Substitutions in a minibinder against a putative NAD(P)H nitroreductase

The target is a putative NAD(P)H nitroreductase from Paenibacillaceae. The site is formed mainly by helices and loops, which present both hydrophobic and charged side chains. The binder, a helical protein of 68 residues, meets it chiefly through its first two helices. Every structure and outcome here is a computer prediction, with nothing measured at the bench.

Target sequence: MNIQELIKDRRTIRKFNTQPLSQETILELMNIAVWAPNHKLREPWRFICATEMESKAKLADHIVGSLSELKRYKLMPSKIKQMYKDKIQQIPAVLFVVVKEEKSKVKRDEDFAAACALIQNLQLCAWEQGIGMVWSIDETLCGSAPFCSSLGIRSDERIAGMLYLGYFDQKPAPGSRICADKKMTWL

Starting binder sequence: SLTEKEKEEIADIFVDVAREVKKMEKMTDKDKDDFVDFLLDLLILIGILDTPEQEQKMRNRLFDTLNQ

The two are predicted to dock like this:
């Protein structure tokens, strides 16, 4: 598949099969993804990943525990909270892309954009190997200081993505895009 | 594996939660978007919503609830 076909073929995958996703495979993909352009070669990213069942169980506890401190989520029945924990543990890999938050707004914007470019590289090289991904930026969870602290994410850092990765059996229906000419203004 | 009845019962729970949250707190449009996005992500993750059509219907249902 050439690069144009790969870009158009890639879909968000939310339902993974049971094939394990090895740490070796994840590192191989990440070593490709880090070739994203980044200003001044700051490489402003780092990664936190859960693949082992015990690590995912602890992550599930942190996620649900942090959400349970929020008034909006407190009303959720314990059955639903348990289903959430169970599903997190079934995700083959959960990967956080963390970005250093520079004091300069320009540098922060540049570094966040670089992390997004890295995540897109990851999506494409993963897809080429039959690995699907969800890219979540959930402000409710990922913007929570208690949650971030539970993962060792500092106050001068930001989650650019909470990523679910795994092998899959079924693709979603093909997507579509509004043609770019409809959004183009020539100067 | 969840039956269609069980899926609808869980979806109803999420609507009830949204209704109670609306009573307890005044939400900006951004607050509503963030909350609905979170609820949908959770419904998708736990296997209640499987298609984009189901997601859009549920999004509309949750927004309608928050705007009542």
């Amino acid at each position: 598949m050439n690069i144009q076909e790969l870009i158009k073929d890639r879909r968000t995958i939310r339902k993974f099969n049971t094939q394990p996703l090895s740490q070796e495979t994840i590192l191989e993909l990440m070593n490709i993804a880090v070739w994203a352009p980044n200003h001044k070669l700051r490489e402003p990213w780092r990664f936190i990943c859960a693949t082992e069942m015990e690590s995912k169980a602890k992550l599930a506890d942190h996620i649900v525990g942090s959400l349970s401190e929020l008034k909006r989520y407190k009303l959720m029945p314990s059955k639903i909270k348990q289903m959430y924990k169970d599903k997190i543990q079934q995700i083959p890999a959960v990967l956080f892309v963390v970005v250093k938050e520079e004091k300069s707004k320009v540098k922060r914007d540049e570094d966040f954009a670089a992390a997004c470019a890295l995540i897109q590289n990851l999506q494409l090289c993963a897809w080429e190997q039959g690995i699907g991904m969800v890219w979540s930026i959930d402000e409710t969870l990922c913007g929570s200081a208690p949650f971030c602290s539970s993962l060792g994410i500092r106050s001068d850092e930001r989650i650019a993505g909470m990523l679910y990765l795994g092998y899959f059996d079924q693709k979603p229906a093909p997507g579509s895009r509004i043609c770019a000419d409809k959004k183009m203004t020539w100067l | 594996s969840l039956t269609e009845k069980e899926k609808e019962e869980i979806a109803d729970i999420f609507v009830d939660v949204a209704r109670e949250v609306k009573k307890m707190e005044k939400m900006t449009d951004k607050d509503k978007d963030d909350f609905v996005d979170f609820l949908l992500d959770l419904l998708i993750l736990i296997g209640i919503l499987d298609t984009p059509e189901q997601e859009q219907k549920m999004r509309n249902r949750l927004f309608d609830t928050l705007n009542q």

Each candidate is made from, and compared with, the working design, meaning the best sequence up to that point.

1. If the binder takes on F38K, its engagement with the target is predicted to be enhanced. On the binder's second helix, Phe38 rests against target Leu67 and Tyr73. Lysine keeps those contacts and adds a salt bridge to target Asp138, so its advantage probably lies in pairing a long hydrocarbon stem with a charged tip. Binder Met27 also comes to touch target Arg72, and binder Leu42 reaches target Leu67. F38K enters the working design.

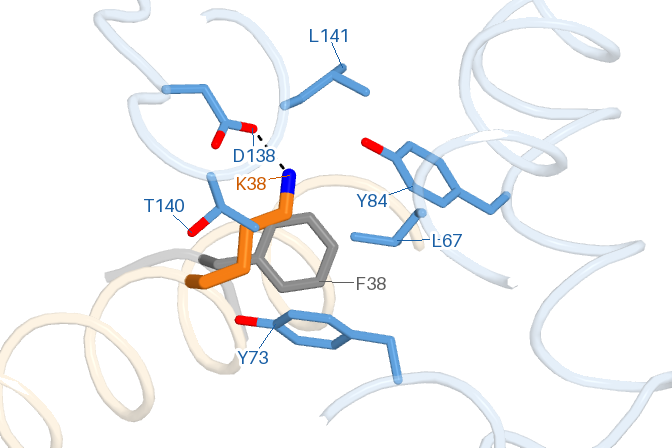
F38K is shown with the old side chain in gray, the new in orange, and target residues including Leu67, Tyr73 and Asp138 in blue. Here and below, any dashes link polar atoms that lie close in one sampled model; the text goes by what most predictions agree on, which may be fewer bonds.

2. The candidate with I10W, F14S, L39R and I46R is a large predicted regression from the working design. Binder Ile10, Phe14 and Ile46 together cover target Met76, Ile80, Met83, Tyr84 and Lys87, while binder Leu39 only grazes the site. The candidate cannot be placed reliably on the target, so its contacts are unknown. Disrupted hydrophobic packing is a plausible cause, but no single substitution can be blamed.

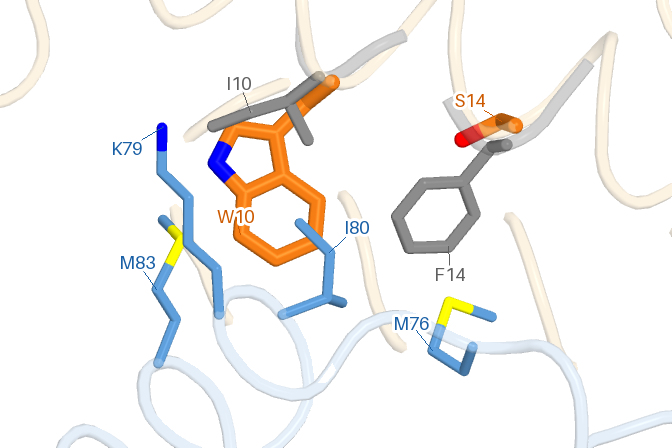
I10W and F14S are overlaid on the earlier design's pose, beside target Met76, Lys79, Ile80 and Met83.

3. With L42M in place, predicted binding is stronger than for the working design. Leu42, on the binder's second helix, touches target Leu67 and Tyr84; methionine keeps Tyr84 and trades Leu67 for target Met76. Binder Lys38 gains a hydrogen bond to Tyr84, and binder Leu45 now reaches target Ile88 and Ile91. The flexible, unbranched side chain may let its neighbors settle more closely. L42M is carried forward.

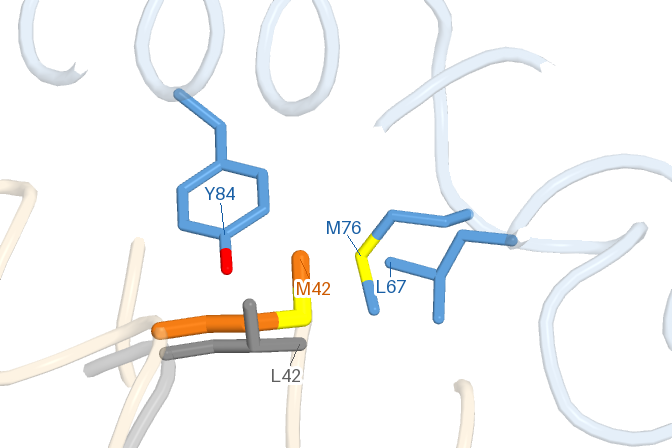
L42M is shown among target Leu67, Met76 and Tyr84.

4. Introduced together, E20N, M24S, L45F and I46E are a severe setback for predicted binding. On the binder's first helix, the shorter Asn20 and Ser24 give up most or all contact with target Leu75, and binder Val17 loses it too. Binder Phe45 keeps leucine's partners and adds target Tyr164. Binder Glu46 stays against target Met83 and Tyr84 and hydrogen-bonds to the latter's backbone, but brings a charge to a hydrophobic patch. Either that charge or the uncovering of Leu75 could contribute.

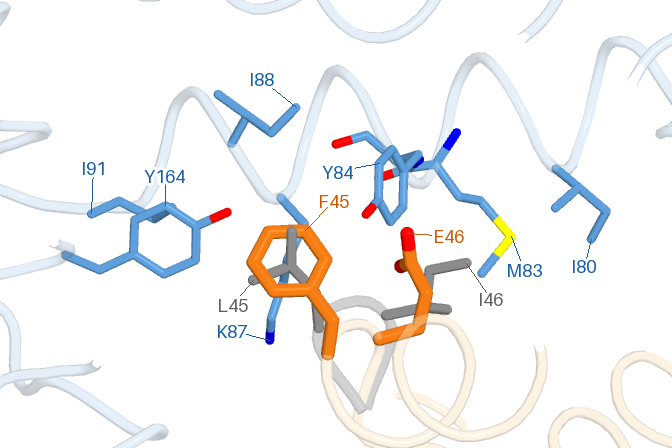
L45F and I46E appear with target residues including Met83, Tyr84, Lys87 and Tyr164.

5. If the binder takes on I46F, its engagement is expected to be roughly preserved. Ile46, late in the binder's second helix, lies against target Met83 and Tyr84. Phenylalanine extends this to target Ile80 and Lys87, while binder Leu2 loses touch with Met83. The position seems to accept a larger hydrophobic group without profiting from it, and Ile46 stays.

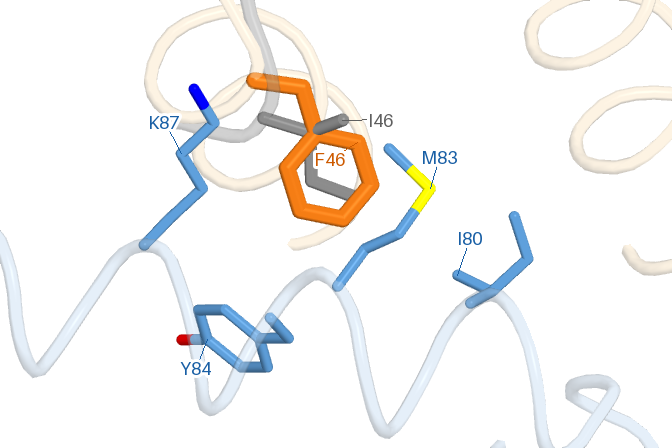
I46F is shown beside target Ile80, Met83, Tyr84 and Lys87.

6. The candidate with I46E alone is a large computed regression from the working design. Glutamate still touches target Met83, but exchanges isoleucine's packing against target Tyr84 for a hydrogen bond to its backbone. Binder Glu20 also loses target Leu75. The new bond probably cannot repay the lost packing and the cost of drawing a carboxylate out of water. This substitution could account for much of the loss in candidate 4.

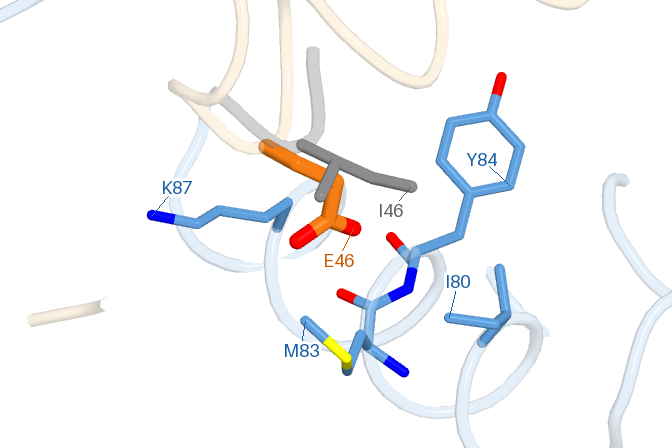
I46E is shown beside target Ile80, Met83, Tyr84 and Lys87.

7. With D31E, K38F, L45F and I46F in place, modelled binding is weaker than for the working design. Restoring binder Phe38 removes the salt bridge to target Asp138 and the hydrogen bond to target Tyr84. Binder Glu31 only brushes target Arg72, where aspartate makes a salt bridge. The new rings at 45 and 46 reach target Tyr164 and Ile80 respectively, but binder Leu2, Ile10 and Glu20 lose contacts. A cost from removing Lys38 would agree with candidate 1, though the effects are not separated here.

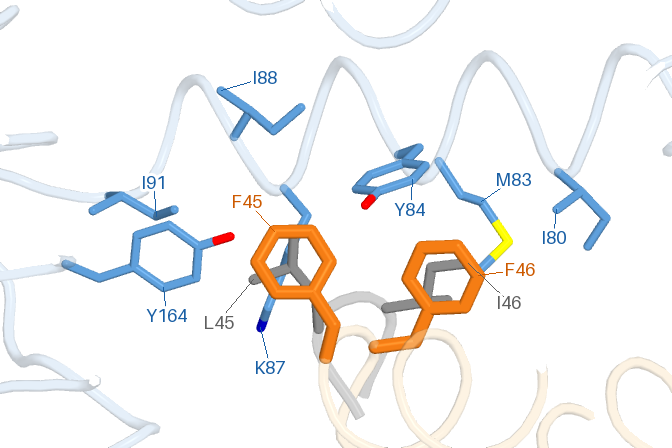
L45F and I46F appear with target residues including Ile80, Met83, Tyr84 and Tyr164.

8. Introduced into this binder, I44V is neutral for predicted binding. Both side chains lean on target Arg14 from the binder's second helix, which suggests that isoleucine's extra carbon adds little. The working design keeps Ile44.

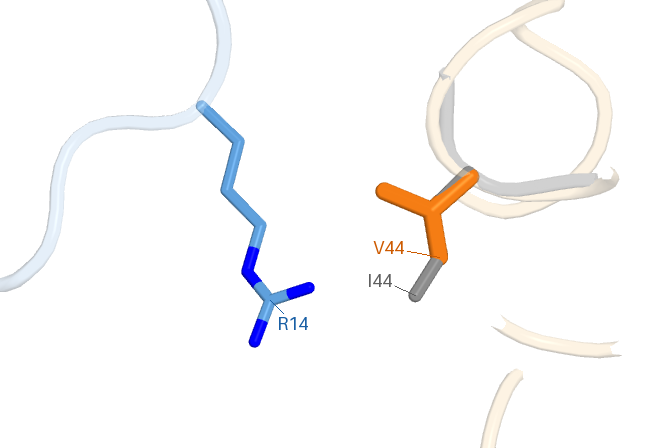
I44V is shown next to target Arg14.

9. If the binder takes on D34A, its predicted engagement stays about the same. Asp34, on the binder's second helix, sits near target Glu139, another negative charge. Alanine removes that pairing but only skims target Tyr73, Glu139 and Thr140. Relieving the repulsion is apparently not enough by itself, and the substitution is not kept.

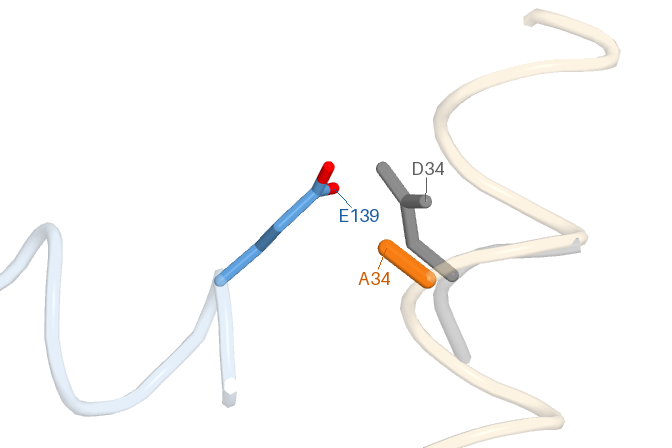
D34A is shown next to target Glu139.

10. The candidate with V17I shows essentially no predicted change from the working design. From the binder's first helix, either residue contacts target Leu75 and Met76. The added bulk finds no new partner, and binder Ile10 loses its contact with target Ile80. Val17 stays.

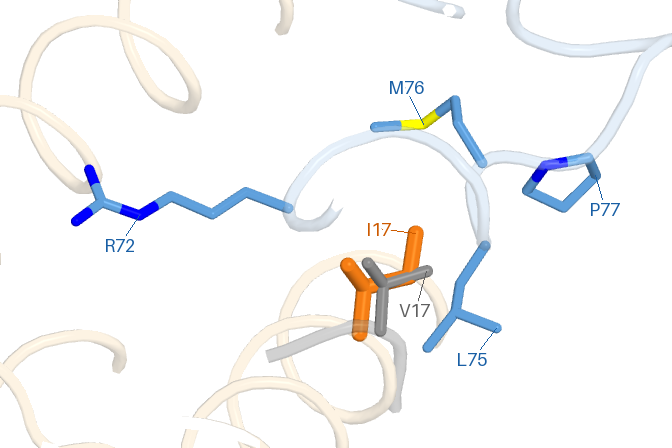
V17I appears among target Arg72, Leu75, Met76 and Pro77.

11. With E20S, K38Y, M42G and L45Q in place, binding is predicted to be far weaker than for the working design. Binder Glu20 normally touches target Leu75, while binder Lys38, Met42 and Leu45 all converge on target Tyr84. No dependable model of the new complex emerges, so any explanation rests on chemistry. Tyrosine lacks the charge to pair with target Asp138, glycine removes a side chain and tends to destabilize helices, and glutamine makes a hydrophobic contact polar.

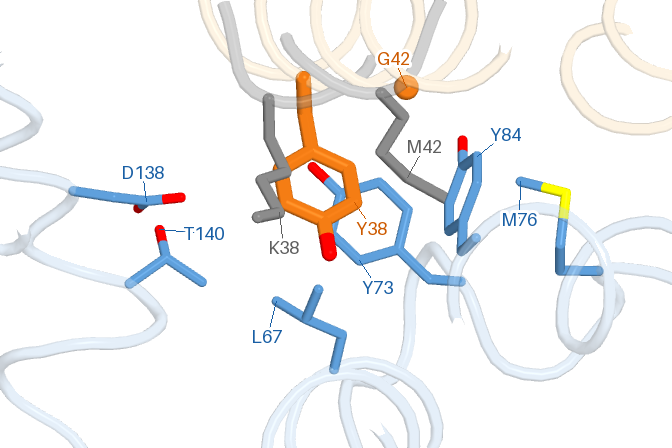
K38Y and M42G are shown with target residues including Tyr73, Met76, Tyr84 and Asp138.

12. Introduced alone, D31E is neutral for computed binding. On the binder's second helix, glutamate packs less against target Arg72 than aspartate does, but retains the salt bridge. Either acid seems to serve, so the loss of that bridge in candidate 7 probably depends on the accompanying substitutions. The working design is unchanged.

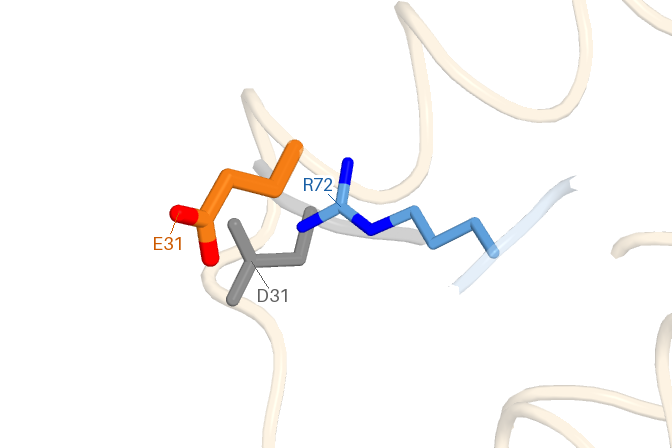
D31E is shown next to target Arg72.

13. If the binder takes on V17M, E25Q, M42V and I46Y, its engagement is expected to be greatly impaired. Binder Met17 leaves target Leu75 and reaches Tyr73, Pro77 and Ile80, while Gln25, in a binder loop, forfeits the salt bridge to target Arg72. Binder Val42 trades target Met76 for Met83, and binder Tyr46 leaves target Tyr84 and hydrogen-bonds to Asp86. Binder Leu2, Ile10 and Phe14 also lose or change partners. The fit appears broadly disturbed, with no one cause isolated.

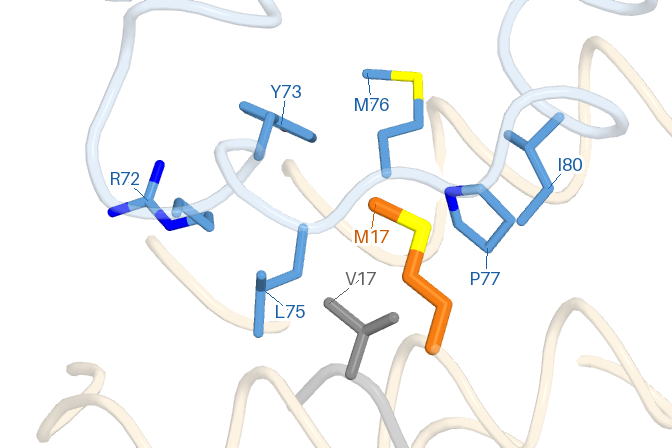
V17M appears with target residues including Tyr73, Leu75, Met76, Pro77 and Ile80.

14. The candidate with D16E, D31E, D34V and I48V is a predicted improvement on the working design. Binder Val34 packs against target Glu139 in place of a like charge, and binder Lys38 gains contact with target Thr140. Binder Glu31 keeps the salt bridge to target Arg72, while binder positions 16 and 48 have no lasting target contact before or after. Since D31E and D34A are each neutral, valine's packing is a reasonable explanation, but D34V is not tested alone. All four are carried forward.

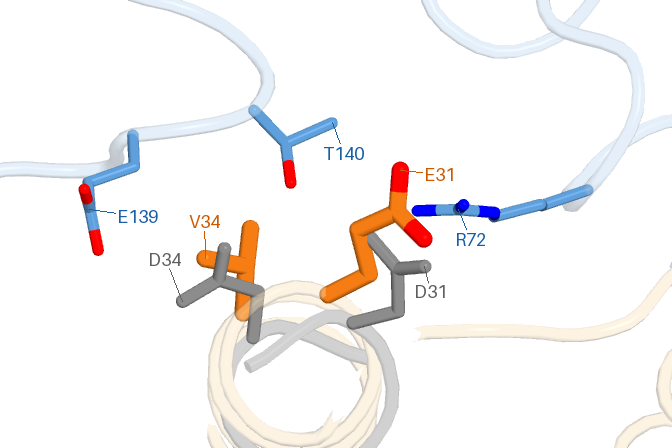
D31E and D34V are shown with target Arg72, Glu139 and Thr140.

15. With K57E in place, predicted binding is about the same as for the working design. The position lies on the binder's third helix, where neither residue makes a persistent contact with the target, which probably explains why reversing the charge matters so little. Lys57 stays.

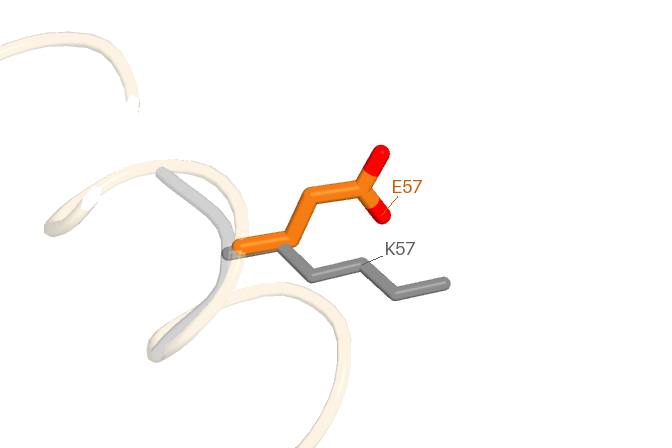
K57E is shown with no target residue near enough to draw.

The best design overall is candidate 14, which differs from the start by D16E, D31E, D34V, F38K, L42M and I48V. Its predicted binding is far better than that of the start, and its interface is modelled with confidence.

Final binder sequence: SLTEKEKEEIADIFVEVAREVKKMEKMTDKEKDVFVDKLLDMLILIGVLDTPEQEQKMRNRLFDTLNQ

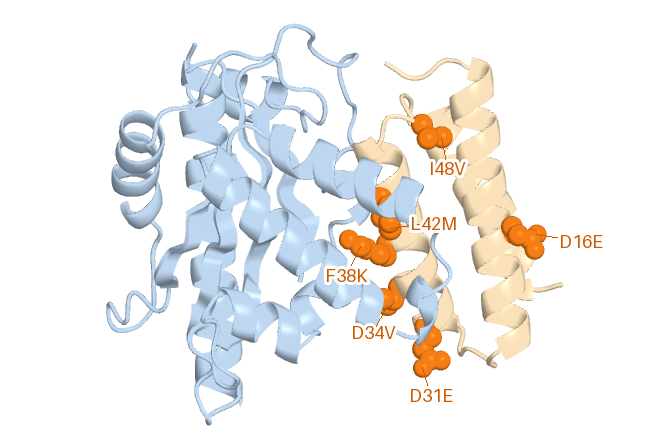
The final complex has the target in pale blue, the binder in pale orange, and side chains that differ from the start as orange spheres.

The predictions favor a hydrophobic binder face bordered by complementary charges. On the binder's first helix, Ile10, Ile13, Phe14 and Val17 cover target Leu75, Met76, Pro77, Ile80 and Met83. On the second, Met42, Leu45 and Ile46 gather around target Tyr84, with methionine preferred to leucine at 42 and either isoleucine or phenylalanine suiting 46. Position 38 favors lysine, which packs against the target while pairing with its Asp138. Acids at binder positions 25 and 31 meet target Arg72, and binder Asp50 meets target Lys15. Valine at 34 is favored, though only as part of a group.

The predictions tolerate modest aliphatic exchanges at binder positions 17 and 44. They argue against glutamate at 46 and against giving up Lys38, and they disfavor combinations that shrink, enlarge or add polarity to several hydrophobic contact residues at once.